# An antibody Fv against a HicA family toxin

The starting design was an antibody Fv set against a bacterial HicA family toxin from a type II toxin-antitoxin system. Every structure and binding outcome here was predicted by computation, and none was measured.

Target: MNGNEFLKKVKKIGRKNGVEIIINSKQGKGSHVILHYGTRFTTLKDRRKEIGEGLLKAMCQHLGIKKTDL

Starting design: VH: QVQLQESGPGLVKPSETLSLTCTVSGGSLDNQLWSWIRQPPGKGLEWIGYIFVGASPRYNPSLKSRVTISVDTAKNQFSLNLNSVTAADTAVYYCARLGYISSEDSDYLIAIDVWGQGTPVTVSS VL: DIVMTQSPLSLPVTPGEPASMSCRSSQSLQDLRGNNDLDWYLQKPGQSPQLLIYLASRRASGVSDRFSGSGSGTNFTLKISRVEAEDVGVYYCMQSHKNTITFGPGTKVDIK

Predicted structure:
């Protein structure tokens, strides 16, 4: 999945679980953002590019969600 | 090593605004959650709120209507404003870092790993 | 809102003996990965709090292995295997689950 798809999936998970989602672009440049999932956060680089399997796993660990929930 | 130091007036009159500043040394404000916590005399810890640079701050719902937390990245500082104070706002005020802790099992964890020394504030006529 | 409670509120101890205290939350603190968003802090007399345990069971750097945390969901325990004089202070649990942060009321540990 690309970064835009990941963002949409995380927003759905947050809504289901009562967790606020924030997109923070002031720390990045171009398509780089900080994605907040409640008190947790991860970097979301170039949202149009496909996310590699290893990076996707790490991003889910950062946010405290399972890849299988996406 | 990151260090935090609170500064501001120790005495504030009722109905006025309490203003505190936390100066961060030994690290950047970026990519961290920066928090204010208070402790009334002889009582427990109360979380006030936190801020991440570039994001809207988060506040304790019981204080939300009176609290503003802000950052000044040029000075490497973050600040607390608490409006309309009463004697119930008398406390020691701490600034703190809600940091990520890397471990072998988990890449990122949220815990308060750095605390300021605390600054006593009295609200009195 | 997540309510945090601790018991006992006062815990008199004898040096060399074990001590145990509990923390309860009104909601599960497990994230979707099964991590428990619970920390323990010690505030020694006249000092700022310090982190002891994070994720319910993991010791912070430099914390003695006499401290151990356990529990899951809504019930958590902090144990001291052999109490020392420097362990005196107030022990707070803290939740950081989802959107807000809440401390428990504290367990005051004193030498008998």
């Amino acid at each position: 999945m690309n970064g835009n798809e990941f963002l949409k999936k995380v927003k759905k998970i947050g809504r289901k679980n009562g967790v606020e989602i924030i997109i923070n672009s002031k720390q990045g440049k171009g398509s780089h953002v900080i994605l907040h999932y409640g008190t947790r956060f991860t970097t979301l680089k170039d949202r149009r590019k496909e996310i590699g399997e290893g990076l996707l796993k790490a991003m889910c660990q950062h946010l405290g969600i399972k890849k299988t929930d996406l | 090593q990151v260090q935090l130091q609170e500064s501001g007036p120790g005495l504030v009159k009722p109905s006025e605004t309490l203003s505190l500043t936390c100066t961060v040394s030994g690290g950047s404000l970026d990519n961290q959650l920066w928090s204010w916590i208070r402790q009334p005399p002889g009582k427990g810890l109360e979380w006030i709120g936190y801020i991440f640079v570039g994001a809207s701050p988060r506040y304790n719902p019981s204080l939300k209507s009176r609290v503003t937390i802000s950052v000044d990245t040029a000075k490497n500082q973050f600040s607390l404003n608490l409006n309309s104070v009463t004697a119930a706002d008398t406390a020691v005020y701490y600034c703190a870092r809600l940091g990520y802790i890397s471990s072998e099992d988990s890449d990122y964890l949220i815990a308060i790993d750095v605390w300021g020394q605390g600054t006593p504030v009295t609200v009195s006529s | 809102d997540i309510v945090m409670t601790q018991s006992p509120l006062s815990l008199p101890v004898t040096p060399g003996e074990p001590a145990s205290m509990s923390c309860r939350s009104s909601q599960s603190l497990q994230d979707l990965r099964g991590n428990n968003d619970l920390d323990w802090y010690l505030q020694k007399p006249g000092q700022s709090p310090q982190l002891l345990i994070y994720l319910a069971s993991r010791r912070a750097s430099g914390v003695s292995d006499r401290f151990s945390g356990s529990g899951s969901g809504t019930n958590f325990t902090l144990k001291i295997s052999r109490v020392e004089a420097e362990d005196v202070g107030v022990y707070y649990c803290m939740q950081s689950h989802k959107n807000t942060i809440t401390f428990g009321p504290g367990t005051k540990v004193d030498i008998k």

Numbering runs sequentially along each chain. Binder residues carry VH or VL, and unprefixed residues belong to the target.

VH lay across the target's strands, with VH F52 on I34, H36 and F41, and reached the helical H62 through VH Y108. VL D31 and VL D37 formed salt bridges with R40, while CDR-L1 and CDR-L3 hydrogen-bonded to backbone around N17, T39 and G64. Each step was compared with the reference, the best design so far, which began as this one.

## The strand face and H62

Step 1 made VH R58N/Y100L. The arginine had formed a salt bridge with E20, and the tyrosine had packed on F41 and hydrogen-bonded to its backbone. The variant lost predicted affinity. VH N58 kept only a neutral hydrogen bond to E20 and VH L100 grazed F41, so either weakened contact could have been responsible.

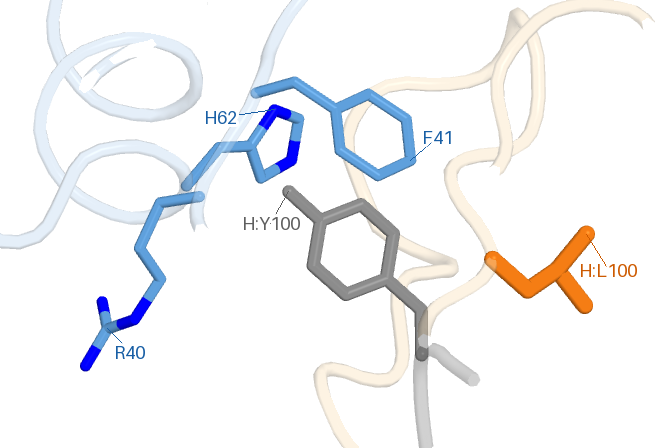
VH Y100L near R40, F41 and H62, with the old side chain gray, the new one orange and target residues blue. These views use one predicted model apiece and draw its polar contacts as dashes; some don't hold up in repeat predictions, and the text doesn't count them.

Step 2 tried VH F52K/Y108F, changing the rings that rested on the I34, H36 and F41 patch and on H62. In this binder, the pair reduced modelled binding. VH F108 still met H62, but VH K52 left H36, and contacts with N24, Q27 and T39 disappeared. A long, positive side chain may have suited this largely nonpolar patch poorly.

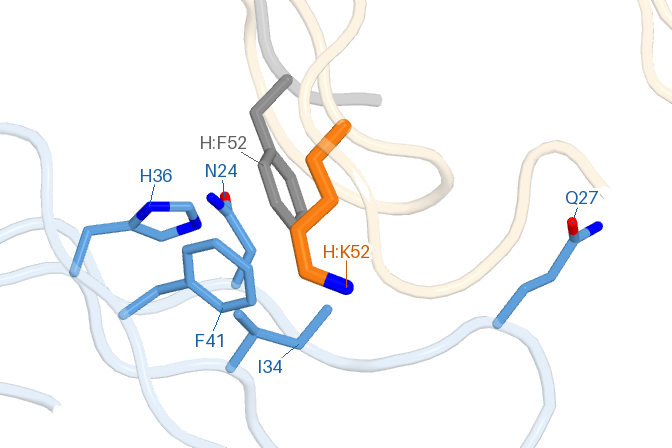
VH F52K with N24, Q27, I34, H36 and F41.

Step 3 combined VH F52K with VL R33M. The arginine had lain against Q61, G64 and I65, hydrogen-bonding to the I65 backbone. The computed verdict was greatly reduced binding. VH K52 retained the phenylalanine's partners this time, though the N24, Q27 and T39 contacts again went. VL M33 packed as far as K66 but made no hydrogen bond, which may have added to the cost.

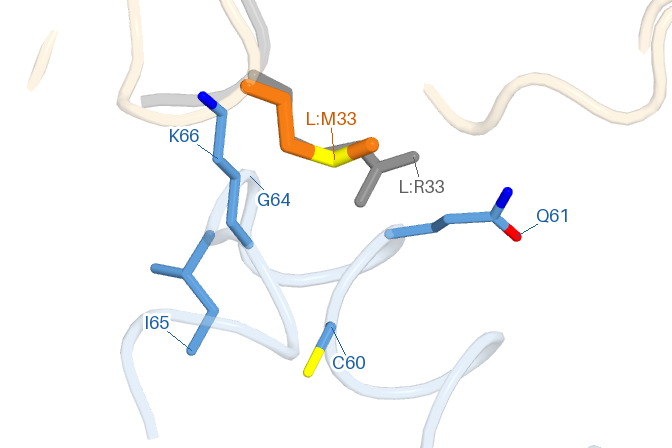
VL R33M with Q61, G64, I65 and K66.

Step 4 introduced VH A55G/E104P/Y108R/I110E. Of the old residues, only the tyrosine, on H62, had made firm contact. The variant probably bound worse, according to the prediction. VH E110 gained a salt bridge to R40, but VH R108 brought positive charge beside that same arginine, and VH Y100 lost its bond to the F41 backbone. These costs plausibly outweighed the new pairing.

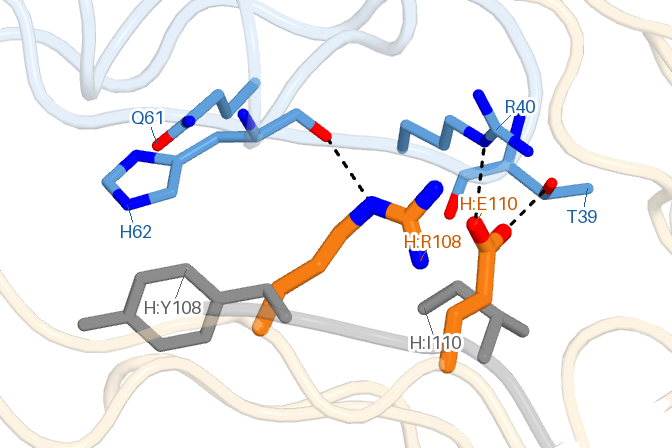
VH Y108R/I110E with T39, R40, Q61 and H62.

Step 5 made VH A55G/Y100F/Y108D/I110T, replacing the tyrosines on F41 and H62 and two residues with only glancing contacts. Predicted affinity fell. VH F100, lacking a hydroxyl, lost the backbone bond and hardly met F41, while the short VH D108 scarcely reached H62. New packing, including VH T110 on R40, apparently did not compensate.

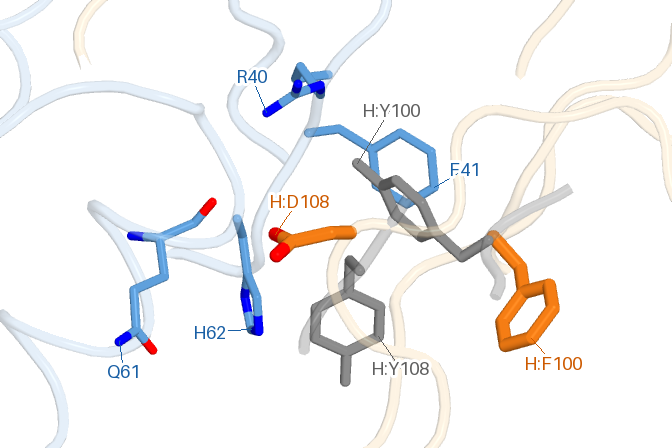
VH Y108D/Y100F with R40, F41, Q61 and H62.

## Around E20, T39 and the G64 loop

Step 6 joined VH R58N/D107H/I110V with VL S96N. VH R58 had paired with E20 and the VL S96 backbone had bonded to T39, while the other two touched little or nothing. These substitutions sharply reduced expected binding. VL N96 preserved its bond, but the salt bridge vanished, as did bonds from VL K98 to T39 and VL N99 to G18. The loss probably reflected a loosening of this whole edge.

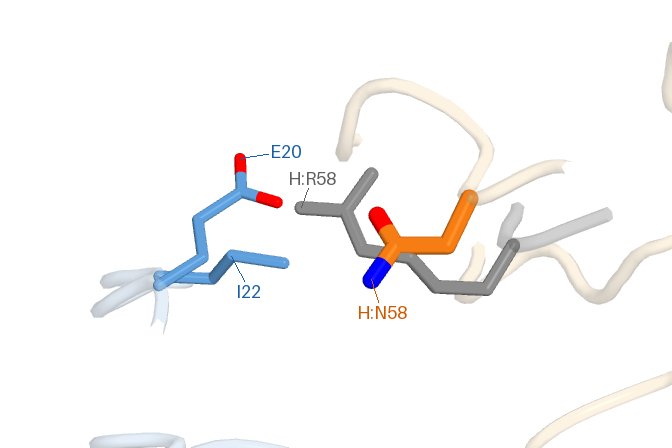
VH R58N with E20 and I22.

Step 7 tested VH D30H/V53L/Y100V with VL L32W. The old VH residues had contacted Q27, N24 and F41, and the leucine had packed on N17 and I65 with a backbone bond to G64. The predicted verdict was much poorer binding. VL W32 left N17 and took over the Q61 to K66 stretch, while VL R33 lost G64 and I65, suggesting that the large ring displaced its neighbour. VH V100 also had little hold on F41.

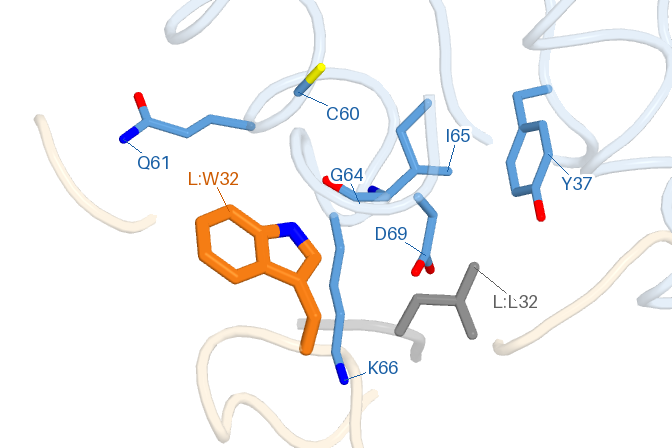
VL L32W with Q61, G64, I65 and K66.

Step 8 made VH F52N/L98R/I110Q with VL N99D. VH F52 had covered the strand patch, VH L98 and VH I110 had been largely idle, and VL N99 had bonded to the G18 and E20 backbone. The variant was predicted to bind better and became the reference. VH Q110 packed on R40 and F41 and hydrogen-bonded to the F41 backbone, VH N52 kept H36, and new bonds reached T43 and G38. These gains may have outweighed the like charges placed at VH R98, near R40, and VL D99, near E20, though no substitution was tested alone.

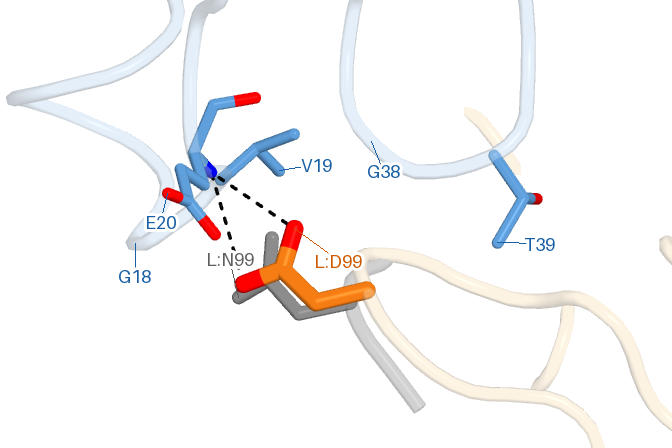
VL N99D with G18, V19, E20, G38 and T39.

Step 9 added VH R58Y/S106T and VL L32N/S96A to the new reference. VH R58 had held E20 and G38, VL L32 had touched N17, G64 and I65, and the serines had met Q61 faintly and T39 through backbone. The variant lost a great deal of predicted affinity. No reliable pose emerged, so the loss of a salt bridge and a nonpolar anchor was only a possible explanation.

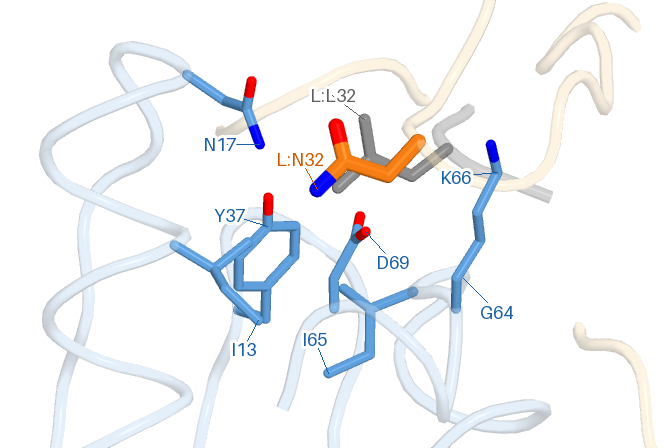
VL L32N with N17, G64 and I65.

Step 10 tried VH Y50S/V53L with VL R33K/K98F. The tyrosine had rested on T39, the valine had brushed I34, the arginine had lined Q61 and G64 to K66, and the lysine had engaged N17, V19 and T39. The set greatly reduced modelled binding. Its placement was too uncertain to read contacts from, although phenylalanine could not have supplied a side-chain hydrogen bond to N17.

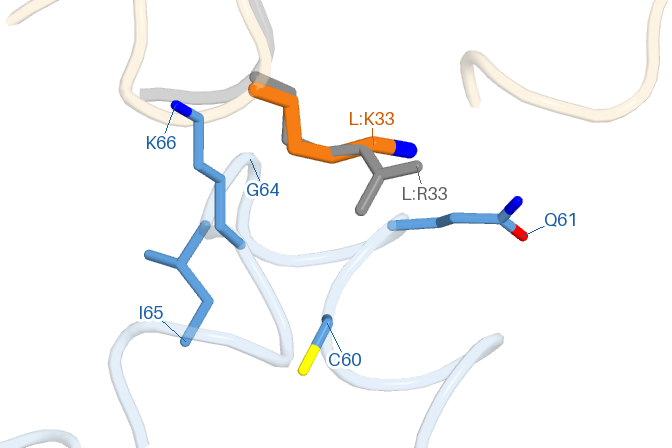
VL R33K with Q61, G64, I65 and K66.

## The light-chain loops and their VH neighbours

Step 11 made VH G54A/S56P with VL R33Y/K98R, changing two residues that grazed N24 and the same two basic VL residues. The computed verdict was essentially unchanged binding, and the reference stayed. VL R98 reproduced the lysine's contacts, and VL Y33 exchanged the I65 bond for a backbone bond to G64. Gains at N24 and I22 seemed to balance losses elsewhere, including the T43 bond.

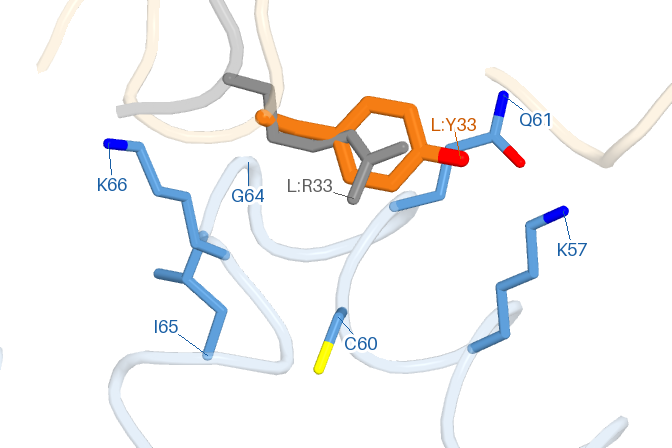
VL R33Y with C60, Q61, G64 and I65.

Step 12 combined VH Y100I/S106T/Y108Q with VL K98S. Both tyrosines had packed on H62, VH Y100 also on F41, and the serine had skimmed Q61. The lysine had bridged N17, V19 and T39. The variant was expected to bind far worse. VH Q108 hydrogen-bonded to H62, but VH I100 lost most of its contact, and VL S98, probably too short to reach N17, lost both hydrogen bonds.

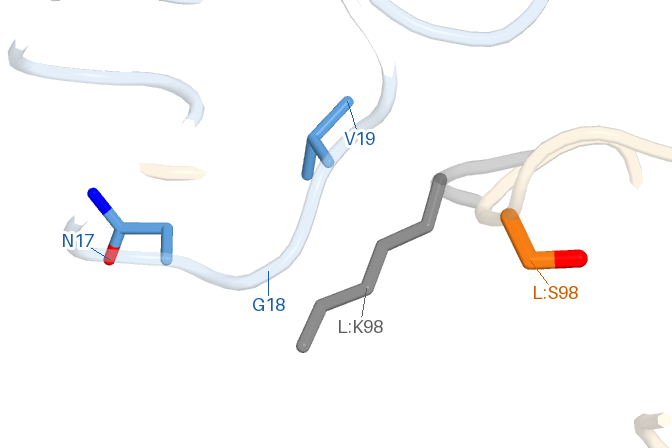
VL K98S with N17, G18 and V19.

Step 13 made VH R98L/Y108D, reverting the arginine near R40 and replacing the ring on H62. Predicted affinity dropped steeply. VH L98 and VH D108 made only faint contacts, and the T43 and G38 bonds went. Removing a like charge was therefore no remedy here, and the arginine may have been useful, though the aspartate could also explain the loss.

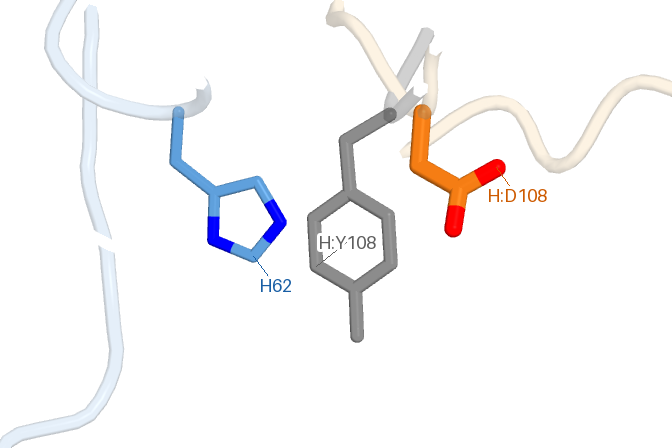
VH Y108D beside H62.

Step 14 paired VH Y108Q, at the H62 contact, with VL D99K, whose aspartate had packed on E20 and bonded to its backbone. The pair reduced predicted binding. VH Q108 stayed on H62, but VL K99 left E20 despite its opposite charge, and VH R58 lost G38. The backbone bond may have mattered more than charge matching.

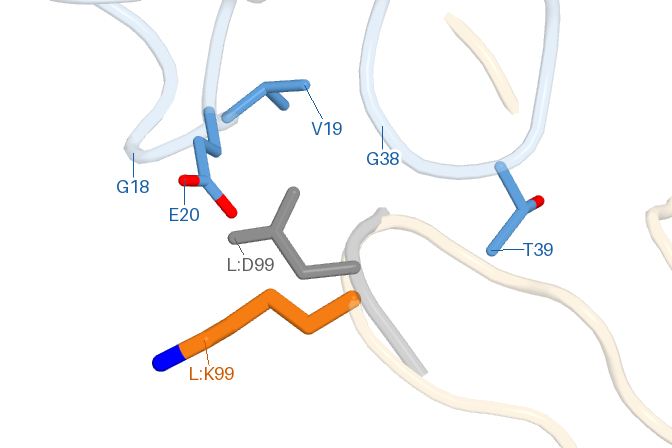
VL D99K with G18, V19, E20, G38 and T39.

Step 15 made VH N52D with VL R33N. The asparagine had packed on H36, and the arginine had stretched from Q61 to K66, bonding to the I65 backbone. The modelled verdict was improved binding, and this became the reference. VH D52 hydrogen-bonded to H36 and regained I34, while the shorter VL N33 preserved the I65 bond. VH I101 settled on F41, T42 and H62 as VH Y100 left F41. Compact polar groups probably fitted these sites well, but their separate contributions were unresolved.

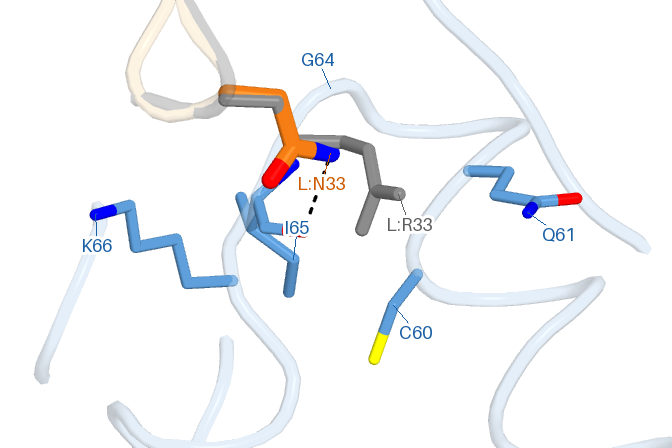
VL R33N with Q61, G64, I65 and K66.

## The assembled interface

The step 15 design was the best overall, with a confidently modelled interface and far better predicted binding than the start. It carried VH F52D/L98R/I110Q and VL R33N/N99D.

Final design: VH: QVQLQESGPGLVKPSETLSLTCTVSGGSLDNQLWSWIRQPPGKGLEWIGYIDVGASPRYNPSLKSRVTISVDTAKNQFSLNLNSVTAADTAVYYCARRGYISSEDSDYLQAIDVWGQGTPVTVSS VL: DIVMTQSPLSLPVTPGEPASMSCRSSQSLQDLNGNNDLDWYLQKPGQSPQLLIYLASRRASGVSDRFSGSGSGTNFTLKISRVEAEDVGVYYCMQSHKDTITFGPGTKVDIK

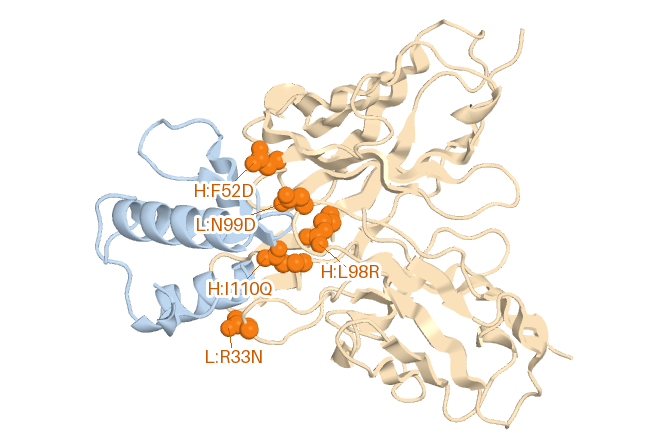
The final complex, with the target pale blue, the binder pale orange and side chains that differ from the start as orange spheres.

## What this target wants

The predictions favored acids at VL D31 and VL D37 for R40, and arginine at VH R58 for E20. In the final model VH D105 also paired with K45. Packing centred on F41 and H62, covered by VH L33, VH I101 and VH Y108, with VL L32 supplying a medium-sized nonpolar group between N17 and I65.

They also favored hydrogen bonds to exposed target backbone: VH Q110 to F41 and H62, VH R98 to T39, VL N33 to I65, VL D99 to E20, and a long lysine or arginine at VL 98 to N17. Beside H36, a short polar residue at VH 52 featured in both predicted improvements.

The predictions disfavored lysine at VH 52 or VL 99, tryptophan or asparagine at VL 32, and replacing VH R58, VH Y100 or VH Y108. Every step combined substitutions, so these preferences remain inferences, and a nearby like charge alone was a poor reason to discard a residue.